The target is the bacterial bacillithiol system redox-active protein YtxJ.

Target sequence: MNKLQSVEDLAEALHESIERPILLFKHSLTCPISTRALNELQSYLEHADSRISYKLITVQTARGVSDEAASKLRLTHQSPQAILVRNGREVWSASHFDITASALAEAIRRAVG

Starting nanobody, numbered sequentially along the chain: EVQLVESGGGLVEAGGSLRLSCVASGLVLGFFNTAWFRQVPGQEREFVSHINFLTDKTYYADSVKGRFTISRDNAKNAMYLQMNELKPDDTAVYYCAARLLLLEDITDPGEYKFWGQGTQVTVSS

A model of the two together, with the target as the first chain:
């Protein structure tokens, strides 16, 4: 499951983070900054670490999921926002222009290494 | 290393059906726009079908509309092409392909970055 469309999908992803880290990526359909950040994510995903699971949250179609993630992870909502999760807890996050392919690669390398 | 591997091709009589599979490794297909192309030797690759990763909207070449259906199974990291009512003109090598978000022409093979090796479909009369 790559897209989180329900609170149950999010709960499953957070449970998965006990066994392997997950990357949650929040984006907005109507925001050029989100589009740039998605391109950065796709660039990273050309060399994706297979030990991480990757999940997408589209704010406009999954607002409840976005709100629940902010609540459960105790992290102020941003869009776009990348959140690396282990054991149900945020271990790294970036938003807006801080989301780059190199930042993602570095954060993920640290989380699995 | 990114790999896209097609399977499910073969020989089928006109009017028959086949289901092609494309399984990826090193690439999370659900985060990329993906497509099927086909090629007859000596001709350029021809667009068959496309699925948008954000909206799941599907697109088809006019020659296959109503007969072919593109789909994905993100849990298996796979994309499929269900081909019904096959015609001899559908005979070709079929390729799966993936591209980045910003490309404008979904029918241009030059706008796709990752390609499989292809699977042969042969439709006999």
């Amino acid at each position: 499951m790559n897209k989180l469309q329900s609170v149950e999908d999010l709960a499953e992803a957070l449970h998965e983070s006990i066994e392997r880290p997950i990357l949650l990526f929040k984006h907005s359909l109507t925001c050029p900054i989100s589009t740039r950040a998605l391109n950065e994510l796709q660039s990273y995903l050309e060399h994706a670490d297979s030990r991480i699971s990757y999940k997408l949250i589209t704010v406009q179609t999954a607002r409840g999921v976005s709100d629940e993630a902010a609540s459960k992870l105790r992290l102020t909502h941003q869009s776009p926002q990348a959140i690396l999760v282990r054991n149900g807890r945020e271990v790294w996050s970036a938003s807006h222009f801080d989301i780059t392919a190199s930042a993602l690669a570095e954060a993920i390398r640290r989380a699995v290494g | 290393e990114v790999q896209l591997v097609e399977s499910g091709g073969g020989l089928v009589e006109a009017g028959g059906s086949l289901r092609l599979s494309c399984v990826a490794s090193g690439l999370v297909l659900g985060f990329f726009n993906t497509a099927w192309f086909r090629q007859v030797p000596g001709q350029e690759r021809e667009f068959v079908s496309h699925i948008n990763f954000l909206t799941d909207k599907t697109y088809y070449a006019d020659s296959v509309k109503g007969r072919f259906t593109i789909s994905r199974d993100n849990a298996k990291n796979a994309m499929y092409l269900q081909m019904n009512e096959l015609k001899p003109d559908d005979t070709a090598v079929y390729y799966c392909a993936a591209r980045l978000l910003l490309l404008e022409d979904i029918t241009d093979p030059g706008e796709y970055k990752f390609w499989g090796q292809g699977t042969q479909v042969t439709v006999s009369s």

All structures and binding outcomes here are computed, and none has been tested experimentally.

## Variant 1: L54F + L101S

The binder's L54, in CDR2, lies against target H27 and L38, and its backbone hydrogen-bonds to target K3. Its L101, in CDR3, touches target T35 and L38, with a backbone bond to Q42.

If you make L54F + L101S, predicted binding drops sharply. No reliable pose emerges, so there are no new contacts to read. Phenylalanine adds bulk and serine removes nonpolar surface, and either could spoil the fit around target L38.

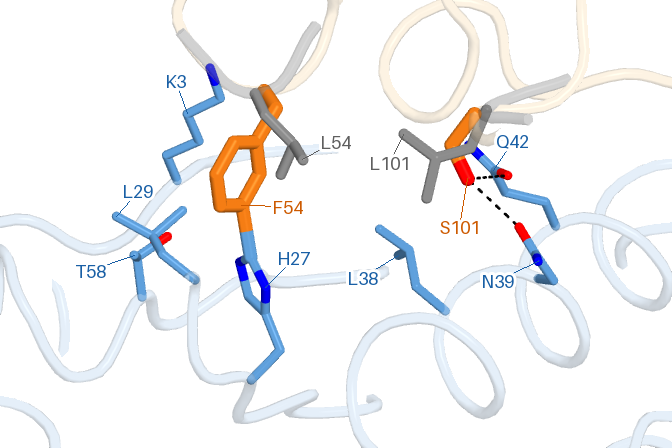
L54F + L101S near target K3, H27, L38 and Q42, with old side chains gray, new ones orange and target residues blue. Throughout, dashed lines are the polar contacts of just the one model drawn; a bond that most other predictions lack is treated as absent in the text.

## Variant 2: F53D + L101N

The binder's F53, in CDR2, also bonds to target K3 through its backbone, while L101 covers target T35 and L38.

This variant is predicted to bind much more weakly than the working design, and its placement is uncertain. Both edits replace hydrophobic side chains with polar ones, which may be costly to bury.

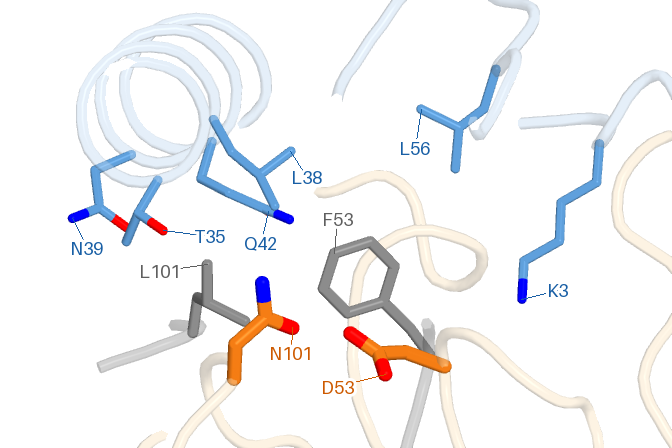
F53D + L101N near target K3, L38, Q42 and L56.

## Variant 3: F53E + F114R

This pair changes the binder's F53, with its backbone bond to target K3, and F114, a CDR3 residue resting on target E46.

Computationally, the variant binds far less favorably, without a trustworthy pose. Glutamate near K3 and arginine near E46 look complementary on paper, but opposite charges need suitable geometry and may not repay the loss of the aromatic rings.

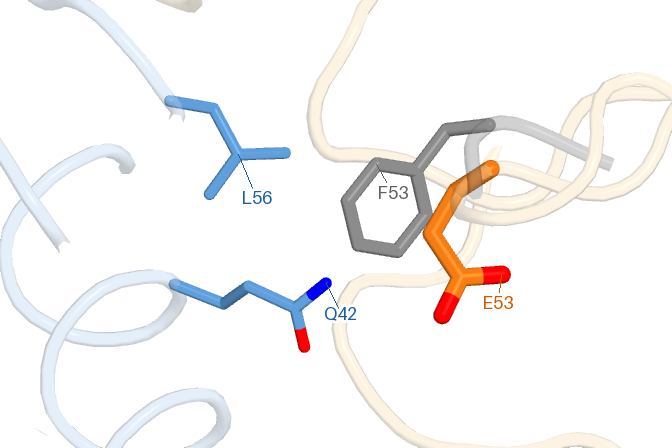
F53E beside target Q42 and L56.

## Variant 4: L101Q + K113N

The binder's L101 contacts target T35, L38 and Q42. Its K113, in CDR3, lies along target E46 and forms a salt bridge with it.

In silico, affinity declines steeply, and the complex is poorly defined. Asparagine cannot keep the salt bridge, and glutamine brings a polar amide toward target L38. Either could be responsible.

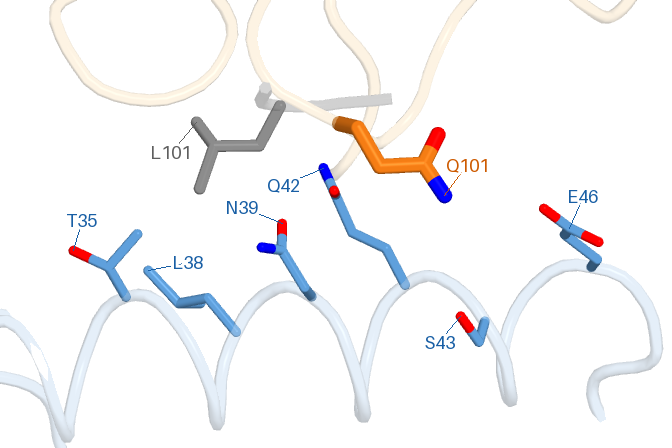
L101Q, laid onto the earlier design's pose, near target T35, L38, N39 and Q42.

## Variant 5: F31N + F53D + K113H

The binder's F31, in CDR1, nestles among target N2, L41, L45, Y54, K55 and L56, and its backbone bonds to Q42. F53 bonds to target K3, and K113 pairs with target E46.

Make these edits and predicted binding falls a long way, leaving no dependable pose. Asparagine probably fills F31's largely hydrophobic pocket poorly, though losing the F53 ring or putting a mostly neutral histidine at 113 could also contribute.

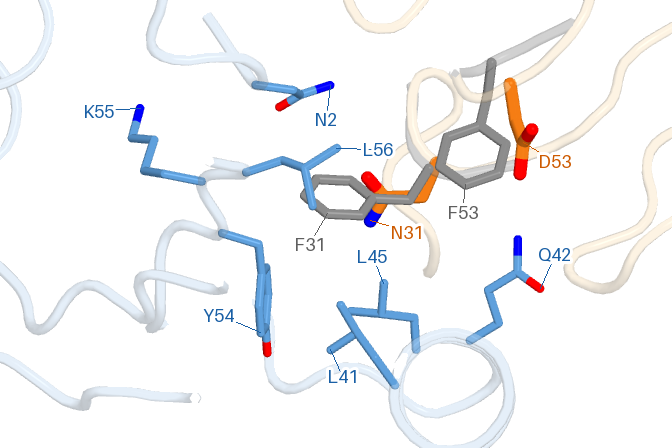
F31N + F53D, laid onto the earlier design's pose, near target L41, L45, Y54 and L56.

## Variant 6: T55S + L101I

The binder's T55, in CDR2, has no consistent contact with the target. L101 sits against target T35 and L38.

Against the working design, this variant is a much weaker predicted binder, with no settled placement. The contacts do not explain so large an effect from such conservative edits. Isoleucine branches closer to the backbone than leucine, and T55 might support its loop, but both explanations are guesses.

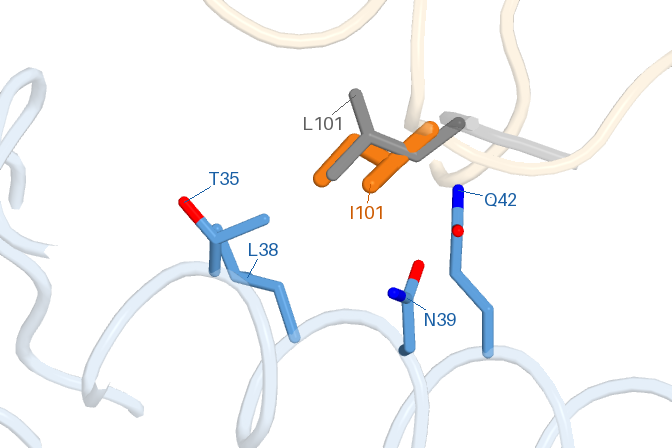
L101I near target T35, L38, N39 and Q42.

## Variant 7: V28W + F31Q

In CDR1, the binder's V28 only grazes target N2 and Y54, whereas F31 occupies the pocket lined by target L45, Y54 and L56.

The computed binding is far less favorable, and no convincing complex forms. Glutamine's polar tip seems ill suited to that pocket. Since the edits arrive together, the result says little about tryptophan alone.

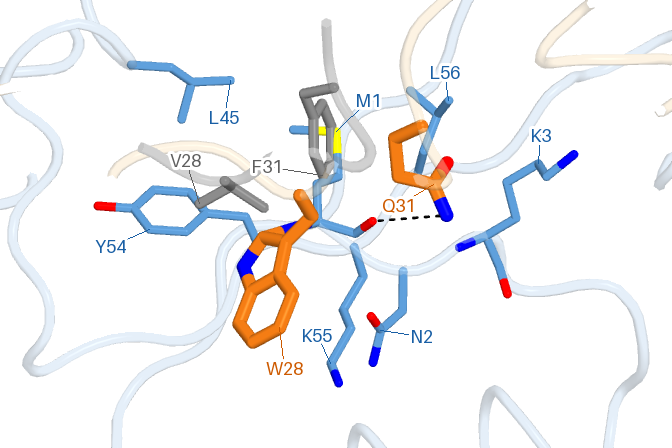
V28W + F31Q near target N2, L45, Y54 and L56.

## Variant 8: F31L + L100I + L101G

Alongside pocket residue F31, this variant alters the binder's L100, which leans on target Q42, and L101, which touches target T35 and L38.

Modelled affinity declines greatly, and the pose is unreliable. Leucine keeps position 31 hydrophobic but lacks a broad, flat ring, while glycine removes the side chain at 101 and may loosen CDR3. The share belonging to L100I is unknown.

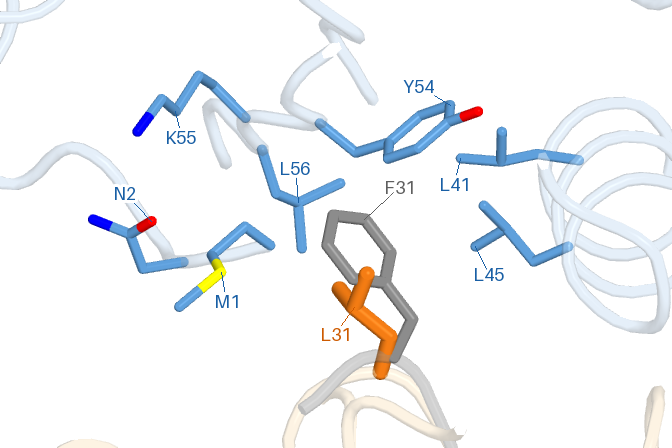
F31L among target L41, L45, Y54 and L56.

## Variant 9: G30H + L101Y

The binder's G30, in CDR1, brushes target N2, and L101 meets the target helix at T35, L38 and Q42.

With G30H + L101Y, predicted binding goes down heavily, and the binder finds no clear position. Both edits add rings, so crowding is plausible. Glycine may also allow a backbone shape that histidine resists.

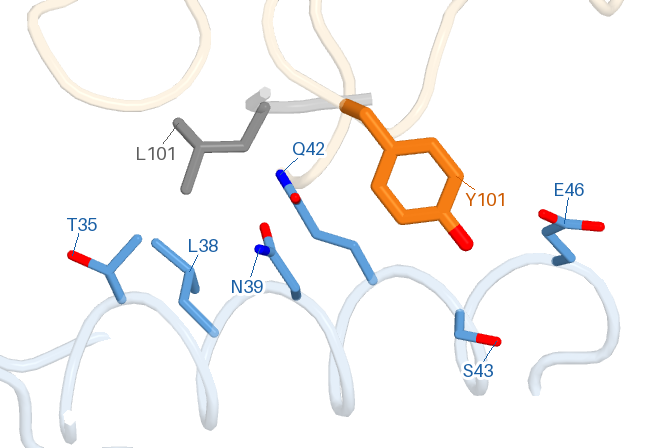
L101Y beside target T35, L38, N39 and Q42.

## Variant 10: L100G + L101V + L102T

These consecutive CDR3 leucines follow the target helix: L100 touches Q42, L101 touches T35 and L38, and L102 touches N39.

This variant is predicted to bind more tightly than the working design and replaces it. G100 only skims target Q42, V101 keeps the backbone bond to Q42, and T102 has no steady partner. Elsewhere, the binder's L27 gains contact with target E46.

The edited residues themselves touch less of the target, so their contacts do not explain the gain. A slimmer CDR3 may let the other loops settle closer, but no single edit can take the credit.

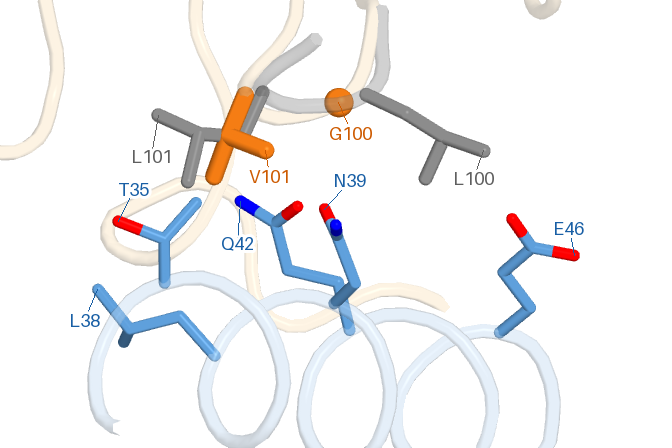
L100G + L101V near target L38, N39, Q42 and E46.

## Variant 11: F32S + F53Q + V101N

In the new working design, the binder's F32 in CDR1 covers target Q42, L45 and E46. F53 touches target Q42 while bonding to K3, and V101 has its backbone bond to Q42.

Computationally, this variant compares very unfavorably and has no credible pose. All the replacements are polar, so they probably strip away the nonpolar surface surrounding target Q42.

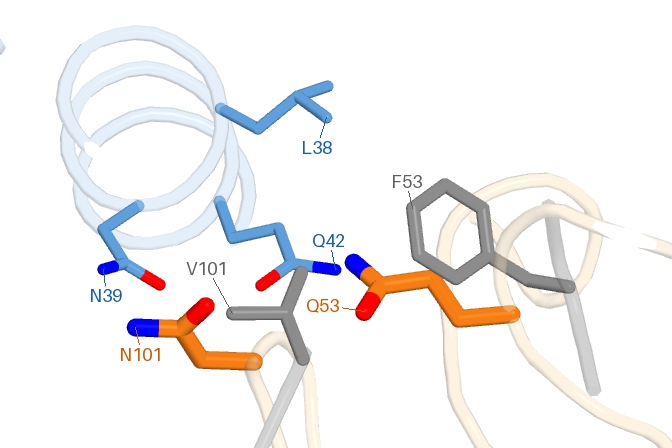
F53Q + V101N, laid onto the earlier design's pose, near target L38, N39 and Q42.

## Variant 12: V28I + G30R + F53P

The binder's V28 now rests on target Y54, and G30 makes a backbone bond to target N2. F53 contacts target K3 and Q42.

In silico, affinity falls far below the working design's, with the placement unresolved. Proline removes an aromatic ring and constrains CDR2, while arginine adds bulk and positive charge not far from target K3. Either could mask any effect of the mild V28I edit.

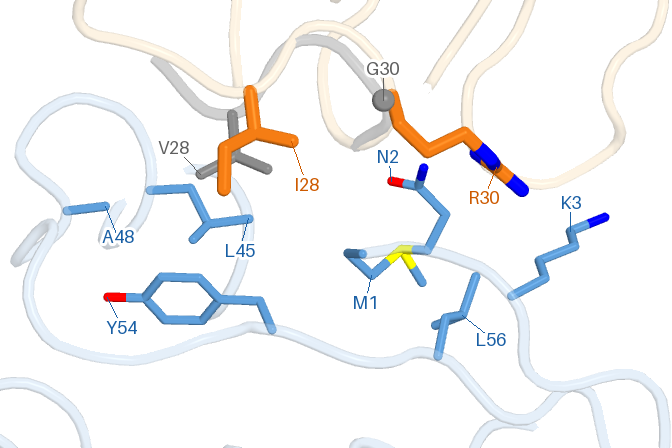
V28I + G30R near target N2, K3 and Y54.

## Variant 13: F31Y + L54Q + D56E

The binder's F31 fills the hydrophobic pocket, L54 lies on target H27 and L38, and D56, in CDR2, forms a salt bridge with target K3.

If you make these edits, expected binding drops markedly, and no pose is well supported. Tyrosine may bury an unpaired hydroxyl, glutamine makes position 54 polar, and glutamate's extra length could misalign the salt bridge. Their effects cannot be separated.

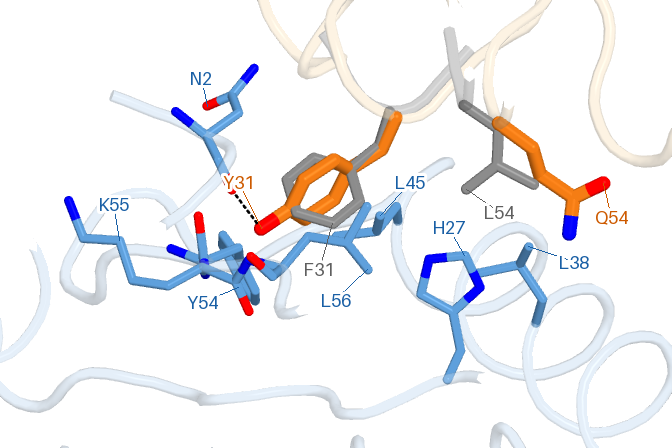
F31Y + L54Q near target H27, L38, L45, Y54 and L56.

## Variant 14: L54K + V101D + F114Y

The binder's L54 touches target H27 and L38, V101 bonds to target Q42, and F114 rests on target E46.

Compared with the working design, predicted binding is much weaker, although the contacts can be read. K54 keeps the backbone bond to target K3 and the contact with L38 but loses H27. D101 retains the bond to target Q42, and Y114 adds a hydrogen bond to target E46 while still lying against it.

Placing charges near the hydrophobic target L38 probably costs more than that bond returns. An extra hydrogen bond does not guarantee a better interface.

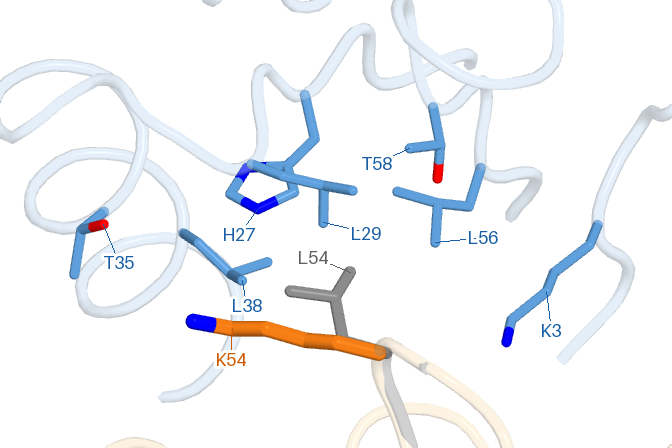
L54K near target K3, H27, L29 and L38.

## Variant 15: F31V + L54D + K113E

These edits reach the binder's F31 in the pocket, L54 against target H27 and L38, and K113 in its salt bridge with target E46.

The variant's computed binding is far less favorable, and its pose is uncertain. Valine likely underfills the pocket, aspartate puts charge against a nonpolar patch, and glutamate would repel E46.

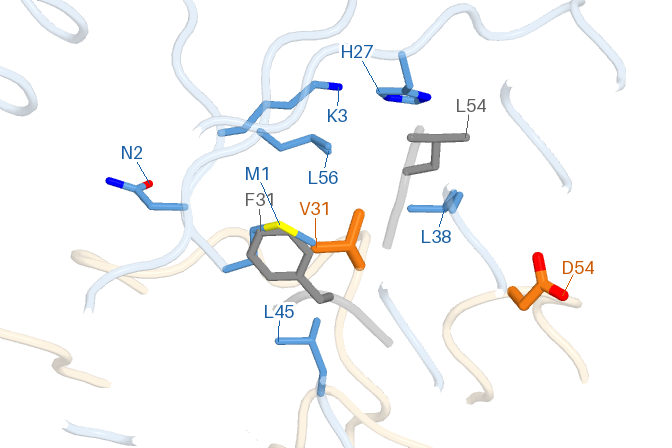
F31V + L54D near target H27, L38, L45 and L56.

## Variant 16: V28W + R99A

The binder's V28 touches target Y54, while R99, in CDR3, has no lasting target contact.

In silico, affinity improves greatly, and this variant becomes the working design. W28 spreads across target A48, S50 and Y54, while A99 still has no steady partner. The binder's F53 gains contact with target L56, T102 hydrogen-bonds to target N39, and F31 loses contact with target K55.

The broad indole ring plausibly extends the packing beside the pocket, and removing arginine may help CDR3 settle, though neither edit is tested alone. V28W also appears in variant 7, which suggests that it cannot offset F31Q or that it needs the reshaped CDR3.

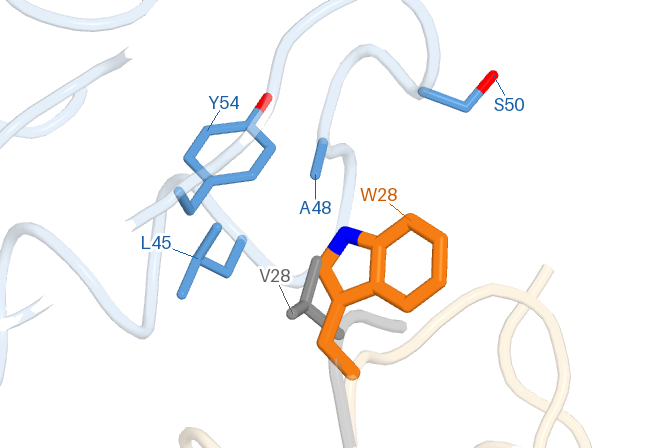
V28W beside target L45, A48, S50 and Y54.

## What the target wants

The best design carries V28W + R99A + L100G + L101V + L102T. It has a confidently modelled interface and is predicted to bind far better than the starting nanobody.

Final sequence: EVQLVESGGGLVEAGGSLRLSCVASGLWLGFFNTAWFRQVPGQEREFVSHINFLTDKTYYADSVKGRFTISRDNAKNAMYLQMNELKPDDTAVYYCAAAGVTLEDITDPGEYKFWGQGTQVTVSS

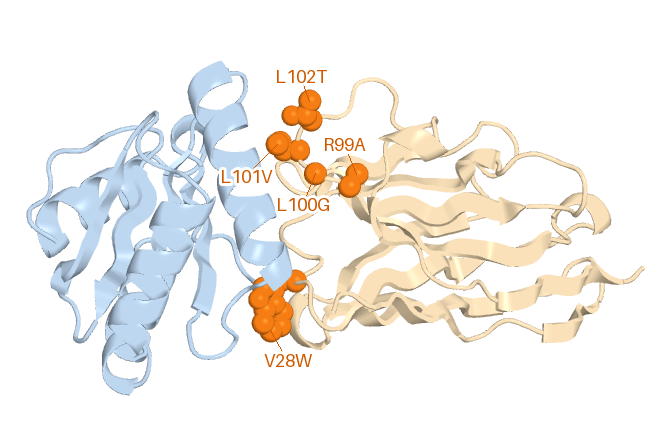
The final complex, with the target pale blue, the binder pale orange and side chains that differ from the start as orange spheres.

The predictions favor an aromatic CDR1: F31 in the pocket formed by target L45, Y54 and L56, F32 over target Q42 and L45, and W28 reaching target A48 and S50. In CDR2, they favor hydrophobic F53 and L54, which cover target L56 and L38 respectively while their backbones bond to target K3. The binder's acidic D56 pairs with that same lysine.

Along the target helix, they favor a compact CDR3, with small residues at 99 and 100, valine at 101 holding the backbone bond to target Q42, and threonine at 102 bonding to target N39. Target E46 is best met by the positive K113, with nonpolar support from the binder's L27 and F114.

The predictions discourage replacing F31, putting polar or charged side chains at binder positions 53, 54 or 101, adding bulk at 30, and giving up the K113 salt bridge. Because every variant combines edits, these preferences are inferred from combinations and remain uncertain for any one position.